# A helical minibinder against pear profilin

The target was profilin from pear (Pyrus communis), a member of a family of small actin-binding proteins.

Target sequence: SWQAYVDDHLMCDIDGHHLTAAAILGHDGSVWAQSSTFPKFKPEEITAIMKDFDEPGSLAPTGLHLGGTKYMVIQGEGGAVIRGKKGSGGVTVKKTSQALVFGIYEEPLTPGQCNMIVERLGDYLIDQGL

Starting binder, 80 residues: SPLQAEAIARRYLRLVRRSRAPRPLRRLYAWELRRGARFLRRRAAGGGGEEEEEEAEEEEAYLRLMIRQYRKVLRRYRRQ

This is the structural model for those sequences.
Amino acid sequence: SWQAYVDDHLMCDIDGHHLTAAAILGHDGSVWAQSSTFPKFKPEEITAIMKDFDEPGSLAPTGLHLGGTKYMVIQGEGGAVIRGKKGSGGVTVKKTSQALVFGIYEEPLTPGQCNMIVERLGDYLIDQGL
Amino acid sequence: SPLQAEAIARRYLRLVRRSRAPRPLRRLYAWELRRGARFLRRRAAGGGGEEEEEEAEEEEAYLRLMIRQYRKVLRRYRRQ
Repeated sequence: SWQAYVDDHLMCDIDGHHLTAAAILGHDGSVWAQSSTFPKFKPEEITAIMKDFDEPGSLAPTGLHLGGTKYMVIQGEGGAVIRGKKGSGGVTVKKTSQALVFGIYEEPLTPGQCNMIVERLGDYLIDQGL
Repeated sequence: SPLQAEAIARRYLRLVRRSRAPRPLRRLYAWELRRGARFLRRRAAGGGGEEEEEEAEEEEAYLRLMIRQYRKVLRRYRRQ
């Protein structure tokens, strides 16, 4: 099930800590699975994220909004990964052929740890045609 | 070392395939282990500069993390 990817993998223990929240959404914003901690988001937030994947850089002037939280967009991989930062935390969004994989972190989890687990799951899904 | 990490990954690949964990996780972890083992084998065979050694160390660290995570998931499903 899609929920196992979130509960057992994305939210796994990483050196005594874990992501604050995680989710797998369709490109249209439909929820395939989400952690209980994932923020309640608005459809327009997902539309804006998808626009940046289609036209890299569109979120940079305004930030990445998710669940009412604004993240400063930082270096990503155009069309594949958007990374956002707010204070001691952040978010990673990985686009696959059919899905968006989200991870939200706070210290002491590092941006790199979040990027790695989110992006590797995304790479697997891409390999599987998803 | 990369070769030691590869050998460990190949051992755990067999355990993953025989585990009672949910099929999606078994397929993901098997994919992760195979990918990591291939990457480390290629880096060991190609020699390398500092950049390639850093990439190998990052992959080895990630692979060890995945092995620890898989072991926790396996324990969870053995207590059914």

The site spanned two helices of the target and an adjoining loop. The helix near the N-terminus contributed A4, Y5, D8 and H9, and the loop contributed C12, D13, I14 and D15. The C-terminal helix presented the nonpolar M116, I117 and L121, the aromatic Y124, and the polar or charged R120, D123, D127 and Q128.

The starting binder met this surface with its second and third helices. From the second, L28 lay against target Y5, H9, L121 and Y124, and W31 against target D123, Y124 and D127. From the third, Y62 covered target M116 and R120, while E59, R68, K72 and R76 formed salt bridges with target R120, D15, D13 and D8, respectively.

All structures and outcomes described here were computed predictions, and none was tested by experiment. Each candidate carried substitutions in the binder and was compared with the parent sequence, meaning the best design up to that point.

## 1. R68L

R68L was predicted to leave complex formation essentially unaffected. Binder R68, on the third helix, had formed a salt bridge with D15 in the target loop, whereas leucine made no lasting contact. The bridge therefore appeared to contribute little, as is common when an ion pair competes with water. The substitution was not kept.

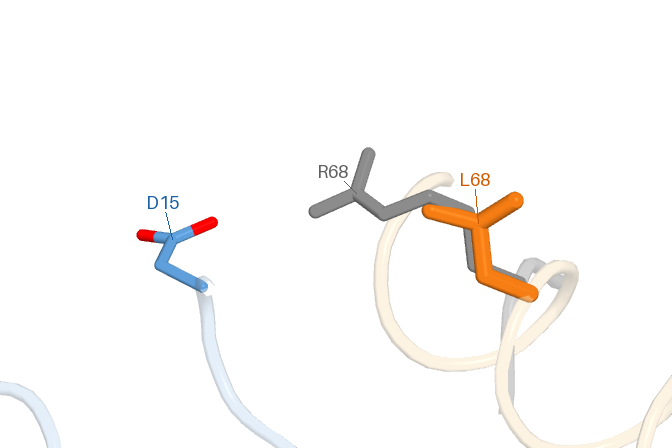
R68L beside target D15, with the old side chain in gray, the new one in orange and target residues in blue. The close-ups each come from a single predicted structure, whose polar contacts are dashed; the description keeps to bonds found in a majority of the models.

## 2. M66R

With M66R on the binder, predicted binding was level with the parent sequence. The third-helix methionine had rested against target H9; arginine hydrogen-bonded to that histidine and reached target I117. Nearby, binder Q69 moved its hydrogen bond from the backbone of target D8 to that of D13, binder V73 met target D8, and binder Y29 lost its packing against H9. Gains and losses seemed to balance, and methionine stayed.

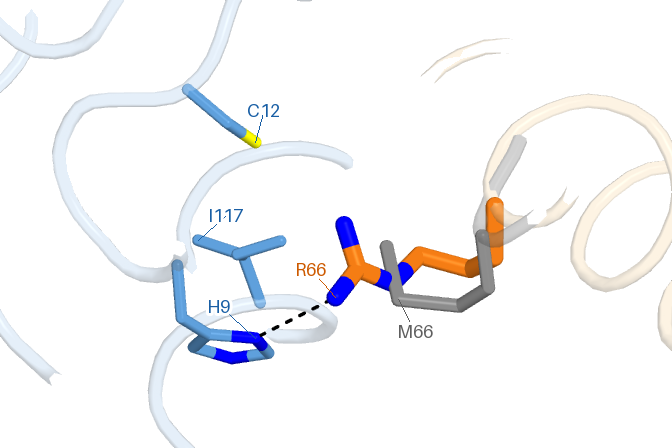
M66R with target H9, C12 and I117.

## 3. V73L

V73L was expected to leave binding about as it was. The longer side chain turned a glancing third-helix contact with target D8 into steady packing. Binder Q69 gained a hydrogen bond to the backbone of target D13, but binder Y77 lost its bond to D8. Extra hydrocarbon beside a carboxylate probably offered little reward, and valine was retained.

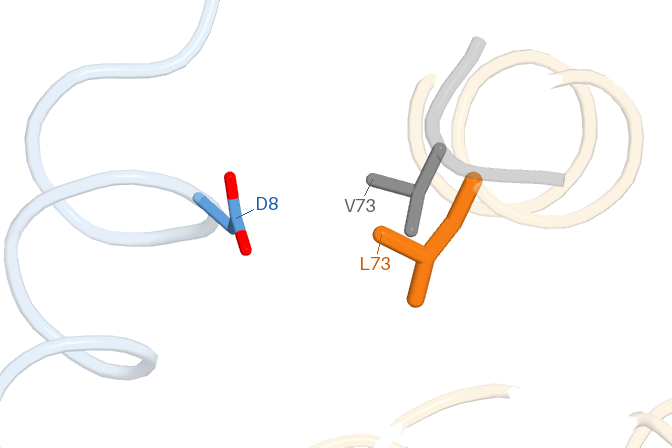
V73L beside target D8.

## 4. L65V

According to the model, L65V likely enhanced binding. Both side chains reached from the third helix to target I14, so the nonpolar pairing survived with a smaller residue. Binder W31 gained contact with target R120, while binder Y29 lost its packing with target H9, the K72 salt bridge to target D13 disappeared, and so did the Y77 hydrogen bond to target D8.

The shorter side chain may have let the binder settle differently against the site, although the contacts did not establish a cause. This candidate became the parent sequence.

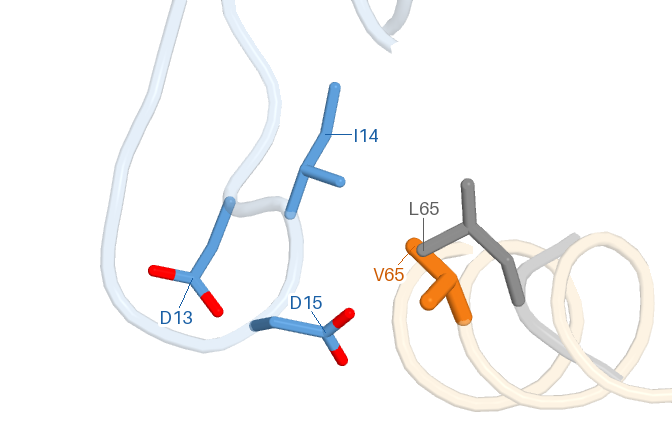
L65V with target D13, I14 and D15.

## 5. A21V/E58L

The A21V/E58L candidate was predicted to bind more strongly than the parent sequence. Neither position 21, in a binder loop, nor position 58, on the third helix, held a persistent target contact before or after. The new interaction arose elsewhere, as a hydrogen bond from binder E32 to target H9.

Both substitutions added hydrophobic bulk, and E58L also removed a charge from a strongly acidic stretch of the binder. Either could have influenced the fold or its placement, so neither could be credited alone. Both were carried forward.

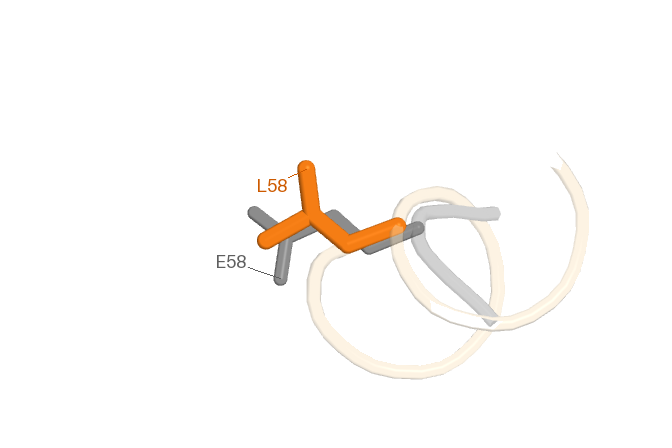
E58L, with no target residue close enough to be drawn.

## 6. R78A

R78A likely left complex formation unchanged in the prediction. Near the end of the third helix, neither arginine nor alanine engaged the target, which was consistent with the charge being dispensable. The parent sequence was retained.

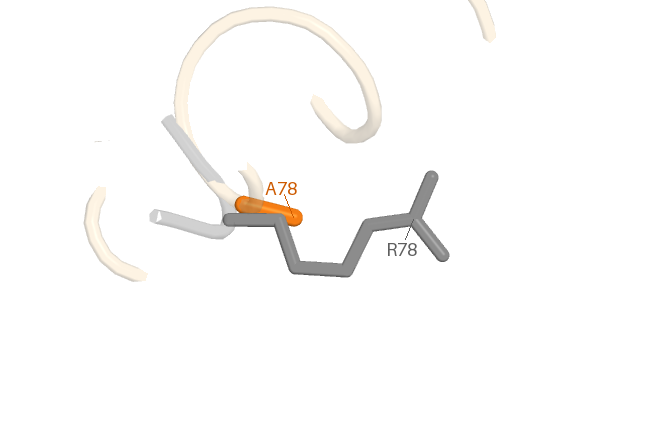
R78A, with no target residue near enough to appear.

## 7. E32Q

E32Q on the binder brought predicted binding down relative to the parent sequence. Binder E32, on the second helix, had hydrogen-bonded to target H9 and lain against target R120. Glutamine only grazed both. The two side chains are nearly the same size, but the neutral amide may have been a poorer partner than the carboxylate for a space flanked by histidine and arginine. Glutamate was kept.

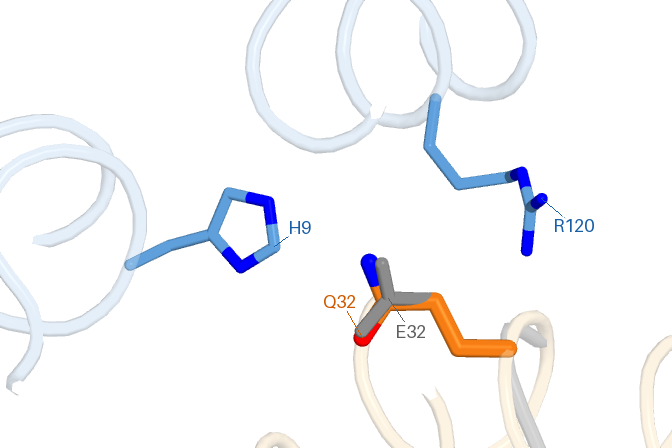
E32Q with target H9 and R120.

## 8. L28Q

L28Q was expected to weaken binding severely. The second-helix leucine had nestled among target Y5, H9, L121 and Y124, bridging the two target helices. Glutamine retained these neighbours, added a hydrogen bond to H9 and made a backbone hydrogen bond with Y124. Binder Q69 gained contact with target D8, while binder E32 lost its bond to H9.

The added interactions evidently did not compensate. An amide must shed water to enter a largely aromatic and aliphatic pocket, and that cost, together with the loss of leucine's hydrophobic surface, was the likeliest explanation. The substitution was rejected.

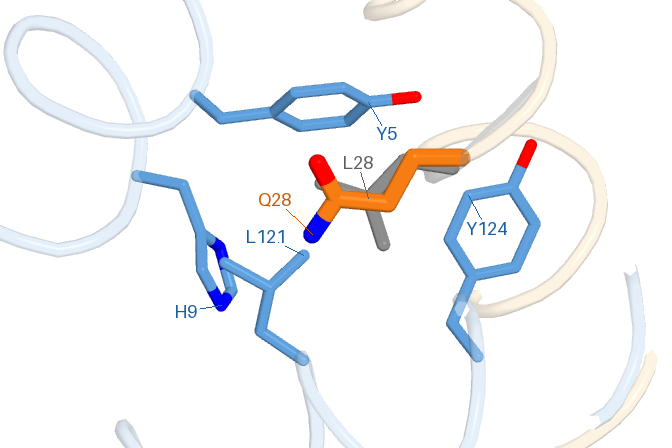
L28Q among target Y5, H9, L121 and Y124.

## 9. A61R/V65A

From the model's account, A61R/V65A likely had no net effect on binding. On the third helix, R61 formed a salt bridge with target D15 where alanine had made no contact, and A65 still touched target I14 as valine had. Binder L58 gained packing against target G112 and M116, but the hydrogen bonds from binder W31 to target D127 and from binder E32 to target H9 were lost. Opposing effects could have cancelled, and neither substitution was adopted.

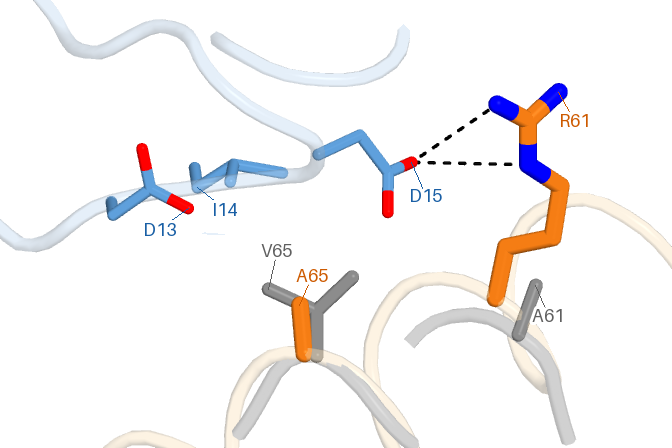
A61R/V65A with target D13, I14 and D15.

## 10. M66R

M66R, evaluated on the updated parent sequence, was predicted to bind more weakly. Methionine here only brushed target H9, C12 and I117, while arginine again hydrogen-bonded to H9 and met I117. The K72 bridge to target D13 and the Y77 bond to target D8 returned. However, binder E32 lost its bond to H9, binder R35 its packing with target R120, and binder V65 its contact with target I14.

A substitution that had been neutral in candidate 2 was thus unfavorable here, perhaps because arginine now disturbed an arrangement established by the intervening changes. Methionine remained.

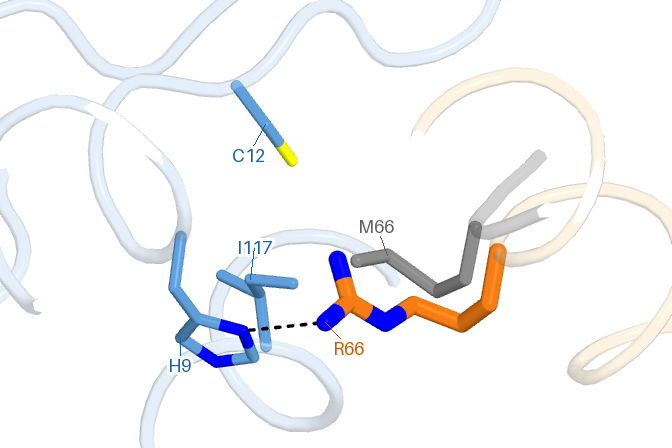
M66R with target H9, C12 and I117.

## 11. A61R

A61R alone likely made no difference to predicted complex formation. Like the alanine it replaced, this third-helix arginine found no stable partner on the target. The bridge to target D15 seen in candidate 9 may therefore have depended on the smaller residue at binder position 65. The substitution was not retained.

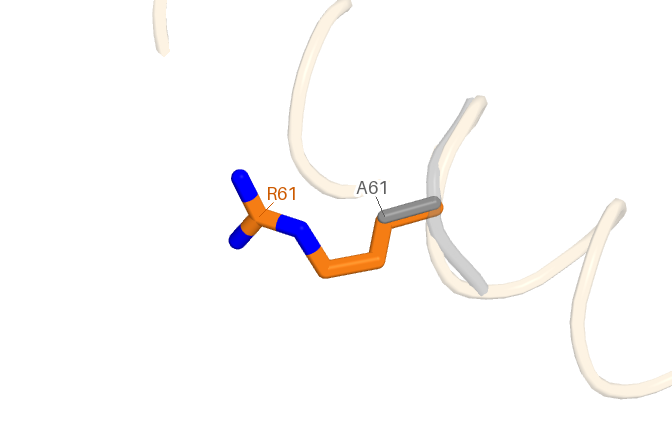
A61R, with no target residue within drawing range.

## 12. R18A

With R18A on the binder, predicted binding stayed flat. Position 18, on the first helix, lay outside the interface with either side chain, and the arginine apparently played no important indirect role. The parent sequence stood.

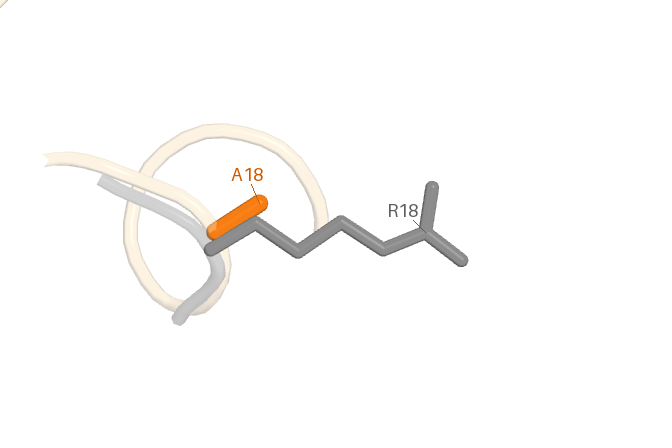
R18A, with no target residue close enough to be shown.

## 13. G48E

G48E was expected to leave binding much the same. It put a charged, less flexible residue into the glycine-rich loop between the second and third helices. Neither residue contacted the target, and the loop seemed to tolerate the change. Glycine was kept.

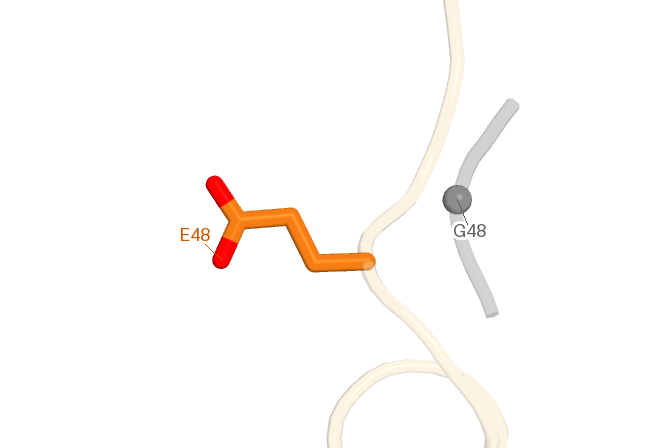
G48E, with the old binder laid onto the new pose and no target residue close enough to be drawn.

## 14. E52S

The model indicated that E52S likely strengthened binding. This loop position preceded the third helix and had no regular target contact as either glutamate or serine. The only interface change noted was the loss of the hydrogen bond from binder E32 to target H9, so the contacts did not explain the gain. Removing one charge from a run of glutamates may have eased repulsion within the binder. This candidate became the parent sequence.

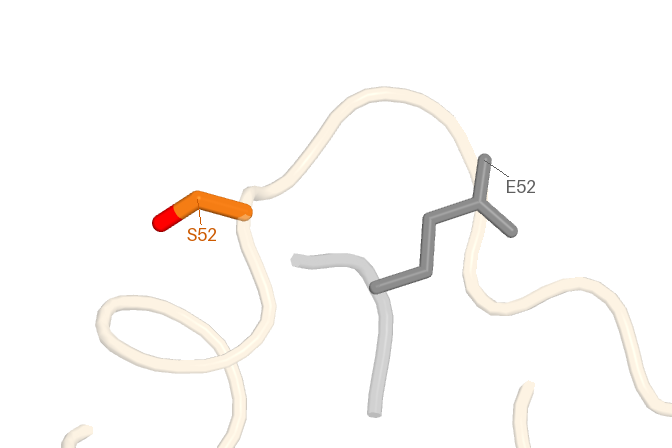
E52S, with the old binder superposed on the new pose and no target residue near enough to appear.

## 15. E32Q

E32Q, evaluated again on the new parent sequence, was predicted to bind more weakly. Glutamate had been lying against target R120, whereas glutamine only skimmed R120 and H9. Binder W31 also lost contact with R120, and binder M66 with target C12. Because this parent already lacked the E32 bond to H9, loss of that bond could not account for the penalty. Glutamate was retained.

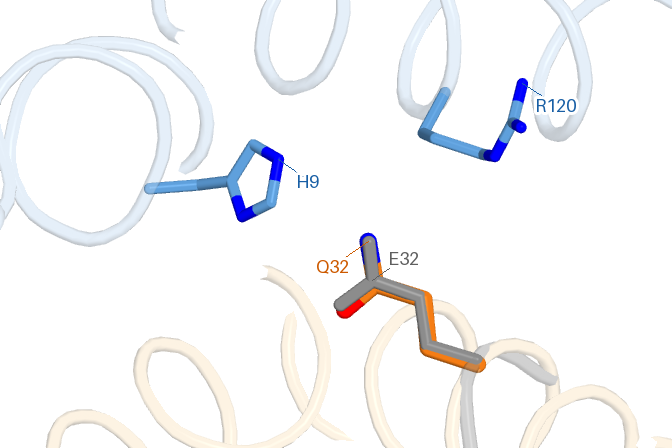
E32Q beside target H9 and R120.

## 16. E32A

E32A was predicted to leave complex formation about the same. Alanine gave up the contact with target R120 and made none of its own. Binder Q69 gained packing with target D8, while binder M66 lost target C12 and binder R68 lost its bridge to target D15.

Negative charge at position 32 was therefore not required. The three side chains together suggested that a carboxylate or a small methyl group could be accommodated, whereas a long neutral amide occupied the space without pairing well. The parent sequence was unchanged.

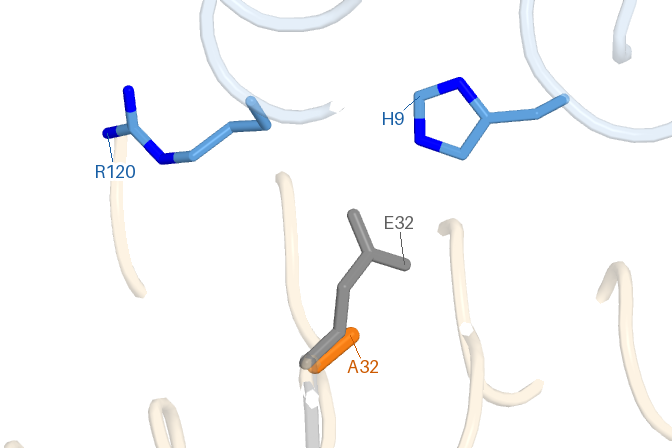
E32A with target H9 and R120.

## 17. P24L

P24L on the binder lowered predicted binding against the parent sequence. At the start of the second helix, proline had rested against target Y5 and made a backbone hydrogen bond with it. Leucine preserved both interactions and also reached target S1, but binder M66 lost its packing with target H9 and C12. Proline suits the first turn of a helix, and its rigidity may have mattered more than the added contact. It was kept.

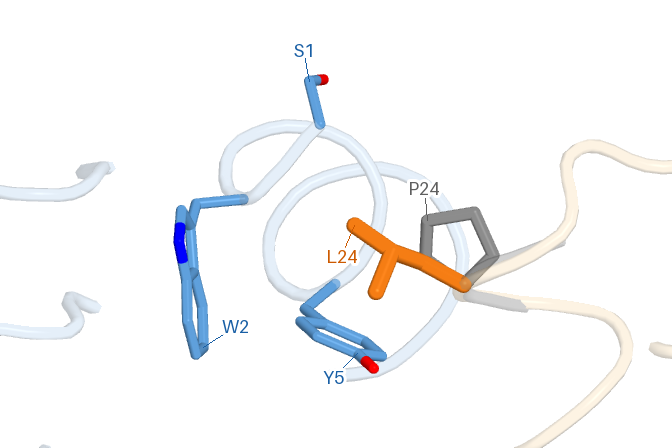
P24L with target S1, W2 and Y5.

## 18. R27K

R27K was expected to leave binding as it stood. From the second helix, lysine hydrogen-bonded to target Q128 just as arginine had. Either long, basic donor appeared adequate, and arginine remained.

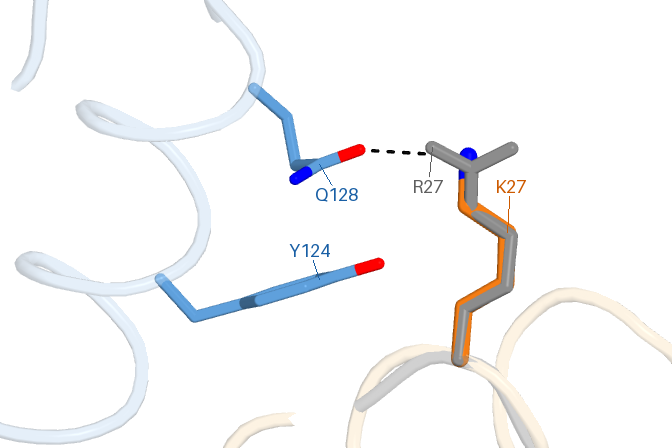
R27K with target Y124 and Q128.

## 19. Y12R

According to the model, Y12R likely diminished binding sharply. Neither side chain at this first-helix position made a sustained target contact, yet binder E32 lost its packing with target R120, and binder M66 with target C12. The effect was presumably indirect: tyrosine may have supported the helical bundle in a way that a charged, flexible arginine could not. The substitution was rejected.

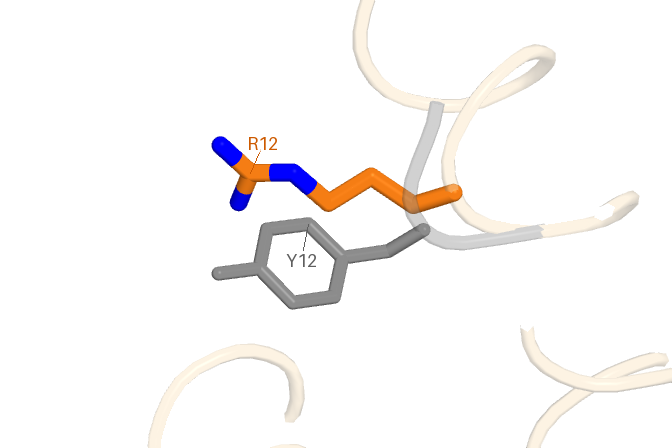
Y12R, with no target residue close enough to be drawn.

## The resulting design

The best design was candidate 14, which combined A21V/E52S/E58L/L65V. It was predicted to bind far better than the starting binder, and its interface was modelled with confidence.

Final sequence: SPLQAEAIARRYLRLVRRSRVPRPLRRLYAWELRRGARFLRRRAAGGGGEESEEEAELEEAYLRVMIRQYRKVLRRYRRQ

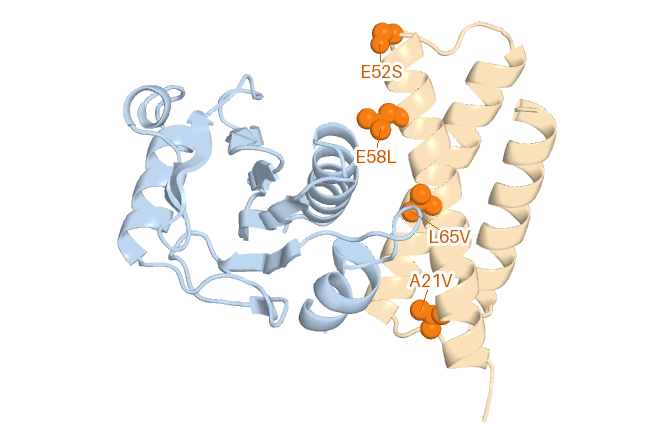
The whole final complex, with the target in pale blue, the binder in pale orange and the side chains that differ from the start as orange spheres.

## What the predictions favored at this site

The predictions favored a nonpolar centre spanning both target helices. The clearest interface requirement was a hydrophobic residue at binder position 28, with leucine set among target Y5, H9, L121 and Y124. Proline was preferred to leucine at position 24, against target Y5, and valine to leucine at position 65, against target I14. Binder L58 lay against target M116 in the final model, and M66 against target H9 and C12.

Other binder contacts persisted but were never varied: L25 with target A4, Y5 and D8; W31 with target R120, D123, Y124 and D127; and Y62 with target M116, I117 and R120. The same was true of the salt bridges from binder E59 to target R120 and from binder R76 to target D8.

Some polar positions were more forgiving. Binder position 27 accepted arginine or lysine opposite target Q128, position 32 accepted glutamate or alanine, and the R68 bridge to target D15 was dispensable when tested.

The predictions argued against glutamine at binder positions 28 and 32, against arginine at 66 in the improved background, and strongly against arginine in place of binder Y12. Extra hydrogen bonds and salt bridges did not reliably help. Positions away from the interface also mattered, since the predictions favored serine at 52 and tyrosine at 12 without either directly engaging the target.